Nanobody variants against a DUF1569 domain-containing protein

The target was a DUF1569 domain-containing protein from Cyclobacteriaceae.

Target sequence: MNKSIFDQNAVEEVISRVAKLNATDNAKWGRMTATEMLAHCNLAHQSILKAPKAEKDGGFKKWVTKLYFIYWMKEFPKGAKGPGRFDMKDKVDISLFEEEKSKYKHIIGKYAKLDQKLSGYHPRFGALSHKEWGVFVWRHADHHLRQFGL

Starting nanobody, numbered sequentially rather than by an antibody scheme: EVQLVESGGGLVQPGRSLTLSCAASGFTSSDLLMGWYRQAPGKQRELVAAIFNTLTYYADSVKGRFTISRDNAKNSIYLQMNSLRPEDTALYYCAIIPGSRRVRSGSEYFSYWGQGTQVTVSS

Folding the sequences together gives this model.
């Protein structure tokens, strides 16, 4: 059973988990601070909401990558690298923690209230369907919450 | 004990059709990524079509002409090839990738191969 961020219960779970995050908490893997992780997620999750419709499928290699990460695996592997434009290491000061946490909850809340289907392109997985985007966003949020023990 | 046996190749005229079959034995294939590759003389092996559960993928060169399907009761996959062209001439391989559920590199996609079945499209 694949969880989706489009379910209100999934949104509430993510919000409840992130509420437990403290600015000084340390990652279990990787080198991001808690504030940098929030900023990374905010940029990624908002970018997905704003993405234009994908114009191509991305080819076989990305299609296979999508199958394993979205359909086969239940969680993203530790240490998985994302697109560099979402890498927030050394770009966000701890003083922004509460602002980024507030943004995080606001952006996640939008996923349960979407008026239109998502149809954007993922650099690793190619074109994703609306349903696949729901699974991806849930797993991305879950991955980074687990990264901080949540 | 794992075996893949391709069949259904042959010599046909352009515009005709063939159906390739791949019978799997020694394992249950229903949860695996399976597919067809082809290799023409002097060329690199290339993907033709793939299937995972109900999800399919086709190379651009065969979209609309070829259809991959699976029959779980017979533990087999098929490739229906319509409107064949001389450029489709190749040795066609069935492939299963036992480690393909954990993607790390392209080479993990094709851990097991059949011996291939020849398709020749010529007037």
């Amino acid at each position: 059973m694949n969880k989706s961020i489009f379910d209100q219960n999934a949104v509430e779970e993510v919000i409840s988990r992130v509420a437990k995050l403290n600015a000084t908490d340390n990652a279990k893997w990787g080198r991001m601070t808690a504030t940098e992780m929030l900023a990374h997620c905010n940029l990624a999750h908002q970018s997905i909401l704003k993405a234009p419709k994908a114009e191509k499928d991305g080819g076989f290699k990305k299609w296979v990558t999508k199958l394993y990460f979205i359909y086969w695996m239940k969680e993203f592997p530790k240490g998985a690298k994302g697109p560099g434009r979402f890498d927030m290491k050394d770009k966000v000061d701890i003083s922004l923690f509460e602002e980024e946490k507030s943004k995080y909850k606001h952006i996640i809340g939008k996923y349960a209230k979407l008026d239109q289907k998502l149809s954007g392109y993922h650099p690793r997985f190619g074109a994703l369907s609306h349903k696949e985007w729901g699974v991806f966003v849930w797993r991305h949020a879950d991955h980074h919450l687990r990264q901080f023990g949540l | 004990e794992v075996q893949l046996v391709e069949s259904g190749g042959g010599l046909v005229q352009p515009g005709r059709s063939l159906t390739l079959s791949c019978a799997a034995s020694g394992f249950t294939s229903s949860d695996l990524l399976m597919g067809w590759y082809r290799q023409a003389p002097g060329k690199q092996r290339e993907l033709v079509a793939a299937i995972f559960n109900t999800l399919t993928y086709y190379a651009d060169s065969v979209k609309g002409r070829f259809t991959i399907s699976r029959d779980n009761a017979k533990n087999s996959i098929y490739l229906q090839m319509n409107s064949l062209r001389p450029e489709d001439t190749a040795l066609y391989y069935c492939a299963i990738i036992p480690g393909s559920r954990r993607v790390r590199s392209g080479s993990e996609y094709f851990s097991y191969w059949g011996q291939g079945t020849q398709v020749t499209v010529s007037s």

Every structure and every effect on binding described here was predicted by computation, not measured.

The first variant made the edit Y57V in CDR2 of the starting nanobody, which served as the template. Y57 had rested against target G59, F60 and W63 and formed a hydrogen bond to the F60 backbone. The predicted effect was strongly negative. The variant could not be placed reliably on the target, probably because a short, branched valine could not cover the surface that the ring had covered.

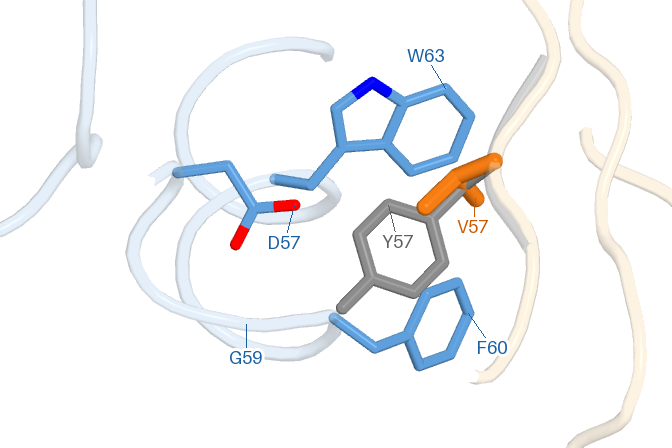
Y57V laid onto the template's pose near target D57, G59, F60 and W63, with the old side chain gray, the new one orange and target residues blue. Throughout, dashed lines are the polar contacts of just the one model drawn; the discussion ignores those that don't recur across predictions.

Y57N replaced the same tyrosine, with its contacts to target G59, F60 and W63, by a small amide. Predicted binding was reduced, and the template stayed. No dependable binding geometry emerged. Asparagine can form hydrogen bonds, so that ability alone did not appear to substitute for an aromatic face.

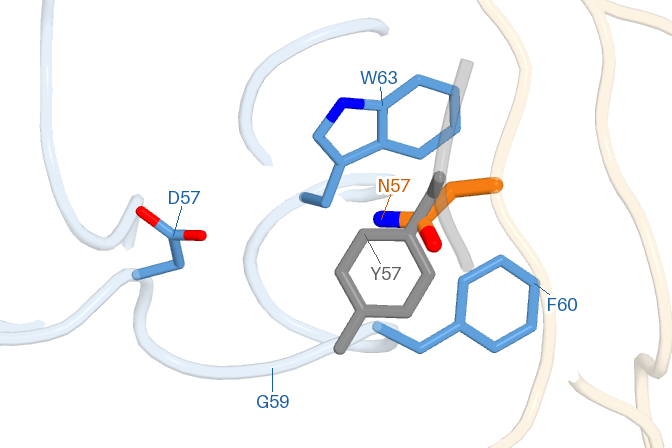
Binder edit Y57N beside target D57, G59, F60 and W63.

L55I changed a CDR2 leucine that lay against target L67 and Y71. The edit was predicted to be tolerated, with no gain, and was not carried forward. I55 kept both partners and also reached target W63. The two isomers presumably supplied similar hydrophobic bulk despite their different branching.

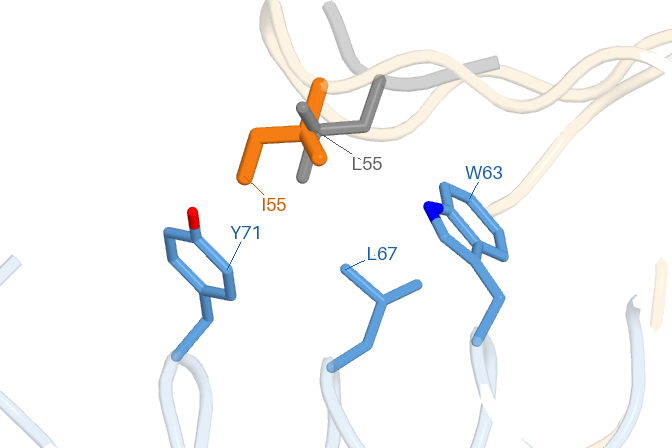
Binder edit L55I with target W63, L67 and Y71.

The next variant combined F52L in CDR2 with R102F in CDR3. F52 had contacted target L67, while R102 had only grazed target W72. Together the edits were predicted to destabilize the complex, and neither was kept. The nanobody's position became uncertain. Losing the ring beside L67 may have mattered, but the two effects could not be separated.

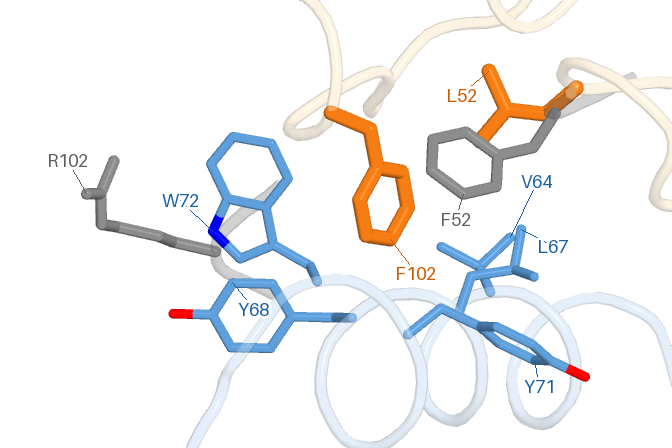
Binder edits F52L and R102F with target V64, L67, Y68, Y71 and W72.

Y57R put a long, charged side chain where the CDR2 tyrosine met target G59, F60 and W63. It was predicted to be highly damaging and was dropped. There was no trustworthy arrangement from which to read new contacts. Arginine had ample length, but its charge and flexibility probably suited this nonpolar patch poorly.

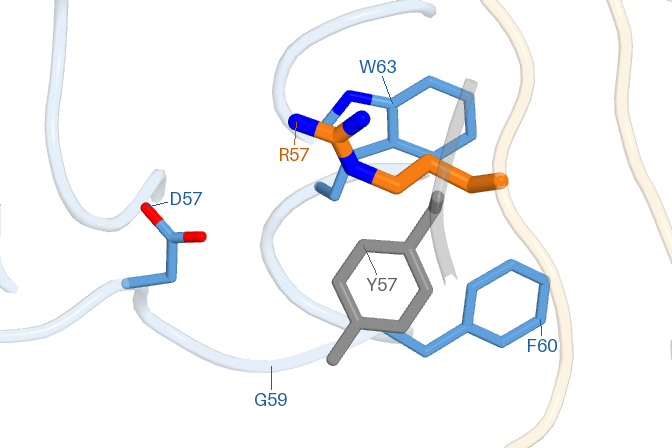
Binder edit Y57R near target D57, G59, F60 and W63.

P98R altered a CDR3 proline that had no consistent contact with the target. Predicted binding was improved, and this variant became the template. R98 lay against Y68 and W72 in a helical stretch of the target. Arginine can stack on aromatic rings, but removing proline also frees the backbone, so the benefit may have come from the loop's shape rather than those contacts.

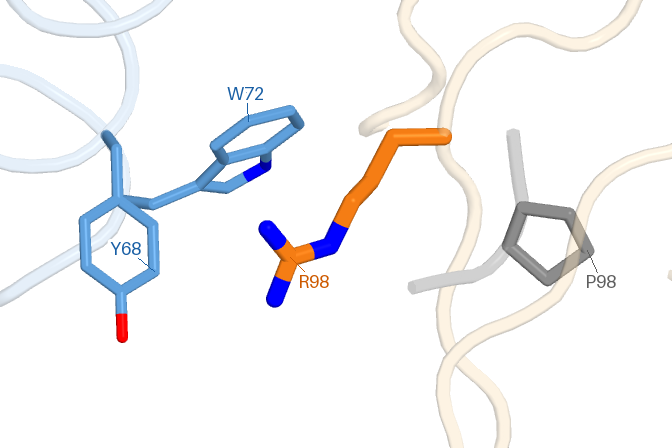
P98R with target Y68 and W72, the earlier binder laid onto the new pose.

On the new template, L33H in CDR1 was paired with I51L in CDR2. L33 had sat against target W63 and V64, whereas I51 had no regular target partner. Predicted binding was greatly reduced, and both edits were discarded. The modelled complex was too uncertain to interpret. A polar histidine facing hydrophobic helix residues was a plausible cause, though I51L could also have disturbed the support for CDR2.

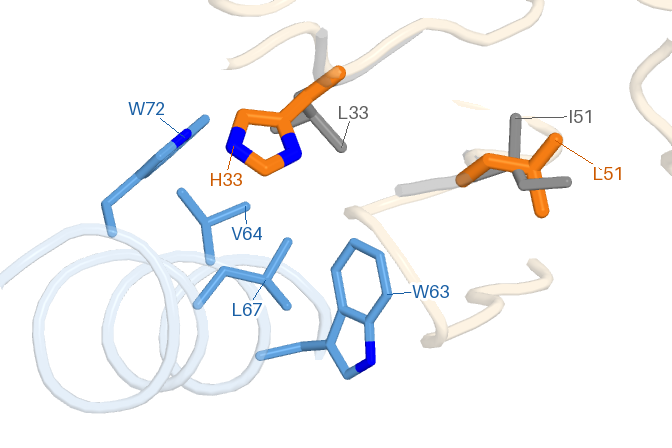
L33H and I51L laid onto the template's pose, with target W63, V64, L67 and W72.

Another pair, L33P and R98E, replaced the CDR1 leucine touching target W63 and V64 and the CDR3 arginine touching target Y68 and W72. This variant was predicted to destabilize the complex severely and was set aside. It had no well-defined placement. Proline may have distorted CDR1, and glutamate may have been unfavorable near aromatic faces, but neither was tested alone.

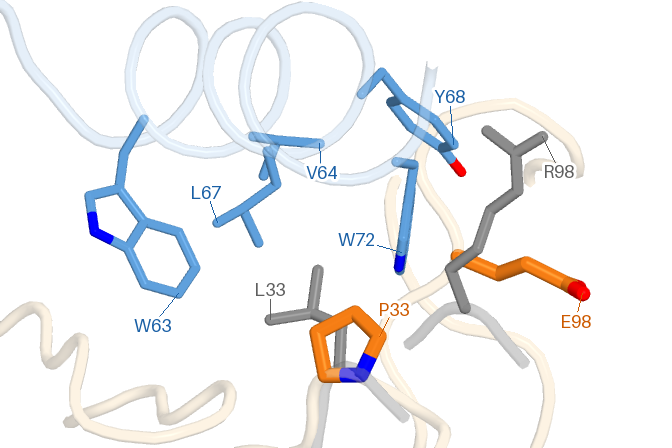
Binder edits L33P and R98E with target W63, V64, L67, Y68 and W72.

F52R in CDR2 came with I97V in CDR3. In this template F52 contacted target L67 and W72, and I97 lightly brushed target F60. The predicted effect was negative, so the template stood. R52 retained both partners and V97 settled against F60, which left the result unexplained by contacts alone. Placing a charge beside L67 was one possible cost, although I97V may have contributed.

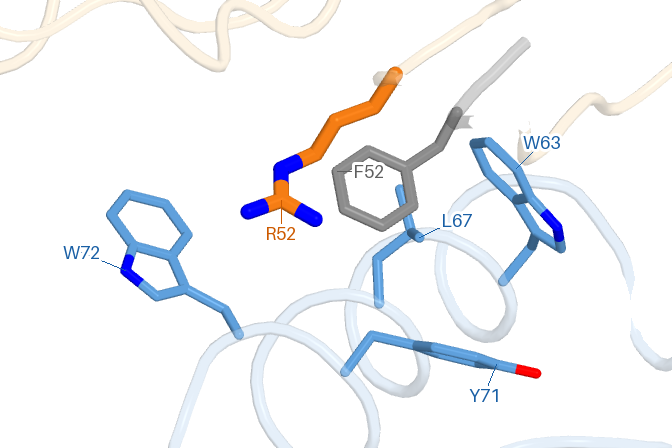
Binder edit F52R with target W63, L67, Y71 and W72.

R98N shortened and neutralized the CDR3 residue lying on target Y68 and W72. Predicted binding was essentially unchanged, and the template kept R98. N98 made no lasting contact with the target. The arginine's contacts therefore seemed dispensable, supporting the idea that the earlier gain came from removing proline.

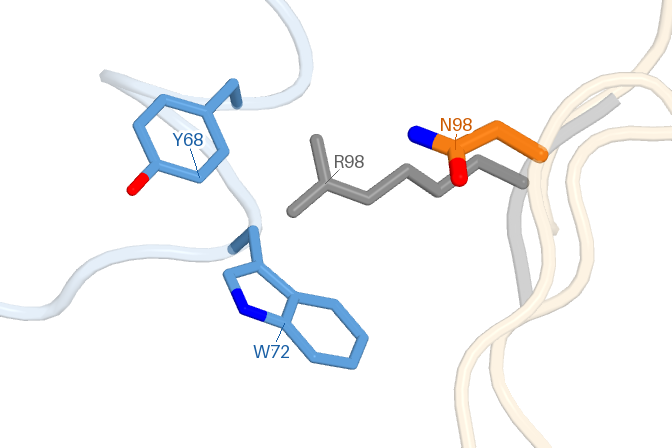
Binder edit R98N beside target Y68 and W72.

Y57F removed the hydroxyl from the CDR2 tyrosine that covered target G59, F60 and W63 and hydrogen-bonded to the F60 backbone. The edit was predicted to stabilize the complex and joined P98R in the template. F57 kept all three partners without the hydrogen bond. The ring appeared to be what counted, and the bond may not have repaid the cost of taking a hydroxyl out of water.

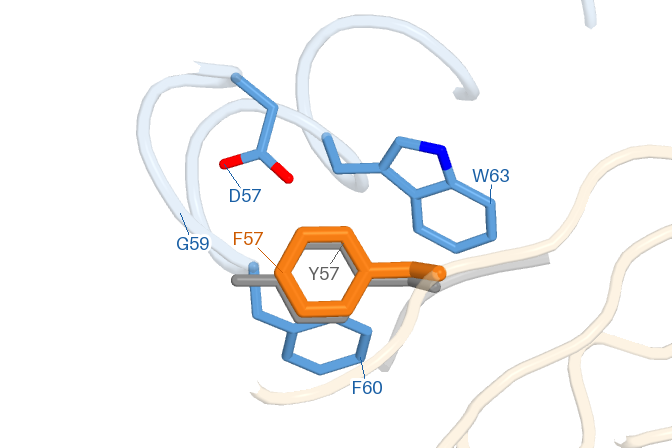
Binder edit Y57F with target D57, G59, F60 and W63.

L55V and F57A made two CDR2 side chains smaller. In this template L55 touched target Y71, and F57 touched target G59, F60 and W63. The pair was predicted to be very damaging and was not adopted. No convincing bound structure resulted. Lost hydrophobic surface was the likely reason, though this variant did not show how much each edit contributed.

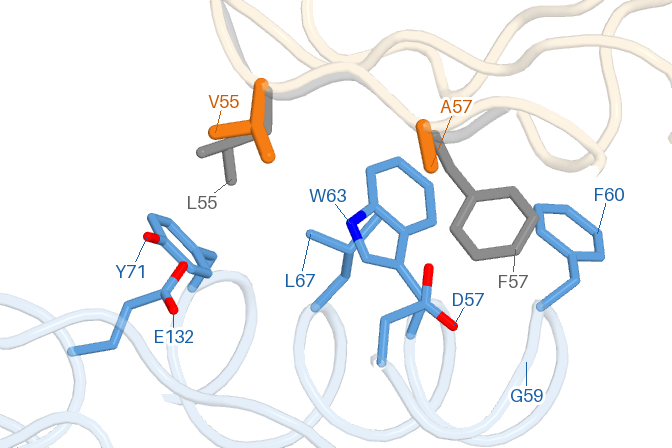
L55V and F57A laid onto the template's pose, with target residues including G59, F60, W63, L67 and Y71.

N53R lengthened a CDR2 residue that had no persistent target contact. The predicted effect was neutral, and the template retained N53. R53 just reached target Y71, probably too glancing a contact to matter.

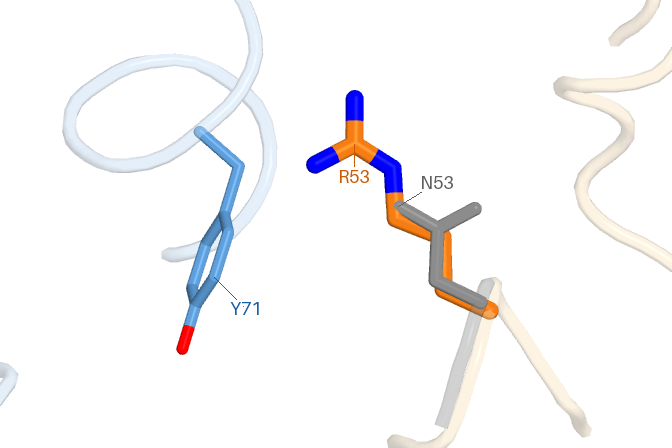
Binder edit N53R near target Y71.

F57A was then made alone, trimming the CDR2 side chain on target G59, F60 and W63 to a methyl group. Predicted binding was sharply reduced, so F57 stayed. The nanobody again lacked a reliable position. This edit was enough for a large loss without L55V, consistent with a need for an aromatic ring here.

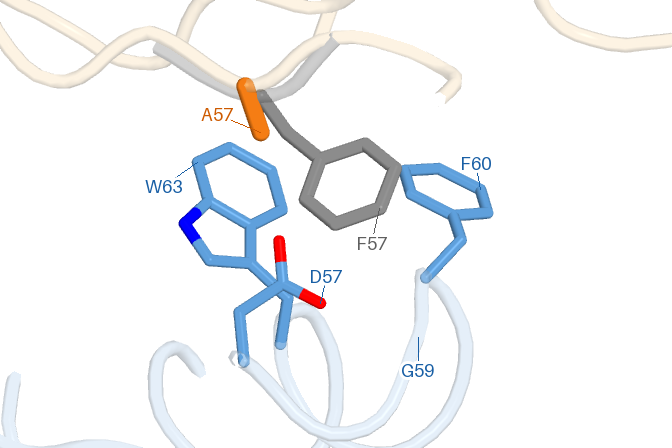
F57A laid onto the template's pose, with target D57, G59, F60 and W63.

N53R in CDR2 was next combined with S100W in CDR3. Neither original residue had engaged the target consistently. The combination was predicted to be advantageous and became the template. W100 spread across target V64, L67, Y68 and W72, while R53 only skimmed target Y71 and W72. Nearby, binder R102 and S107 gained contact with W72, and S107 formed a hydrogen bond to Y68. Binder L33 lost a contact with target W72, and binder F52 lost its contacts with target Y71 and W72. Since N53R alone had been neutral, the gain probably came from the broad indole covering the helix face, though S100W was never tested without R53.

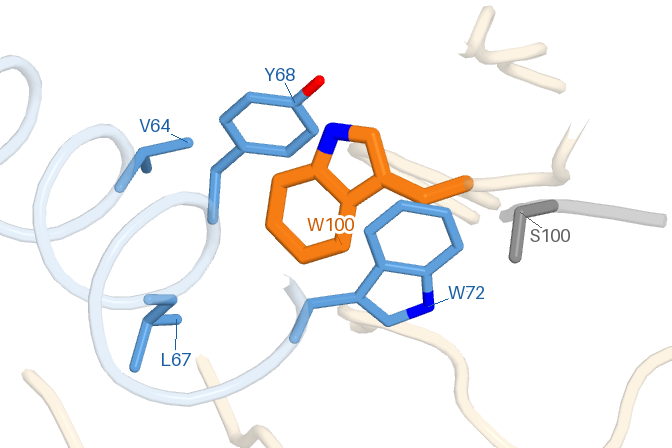
S100W with target V64, L67, Y68 and W72, the earlier binder laid onto the new pose.

That variant was the best overall. It carried N53R, Y57F, P98R and S100W, and its predicted binding was greatly improved over the start, with a confidently modelled interface.

Final sequence: EVQLVESGGGLVQPGRSLTLSCAASGFTSSDLLMGWYRQAPGKQRELVAAIFRTLTFYADSVKGRFTISRDNAKNSIYLQMNSLRPEDTALYYCAIIRGWRRVRSGSEYFSYWGQGTQVTVSS

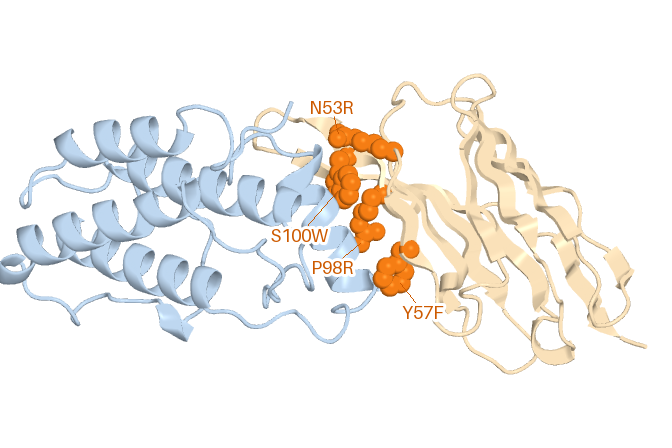
The whole final complex, with the target pale blue, the binder pale orange and the side chains that differ from the start as orange spheres.

The predictions favored a binder that covered the target's hydrophobic, helical surface from F60 to W72 with aromatic and aliphatic side chains. Binder position 57 had the clearest need, an aromatic ring against target G59, F60 and W63, with phenylalanine preferred to tyrosine. Tryptophan at binder position 100 appeared to suit target V64, L67, Y68 and W72, supported by binder R102 and S107. Between them, the favored designs kept L33, F52 and L55, with isoleucine also tolerated at 55. Binder L47, A50 and I97 completed the contacts around target F60, but their preferences were not isolated. Position 98 accepted arginine or asparagine, and so did position 53.

The predictions argued against alanine, valine, asparagine or arginine at binder position 57 and against proline at 98. Less firmly, because the evidence came from paired edits, they also disfavored histidine or proline at 33 and leucine or arginine at 52.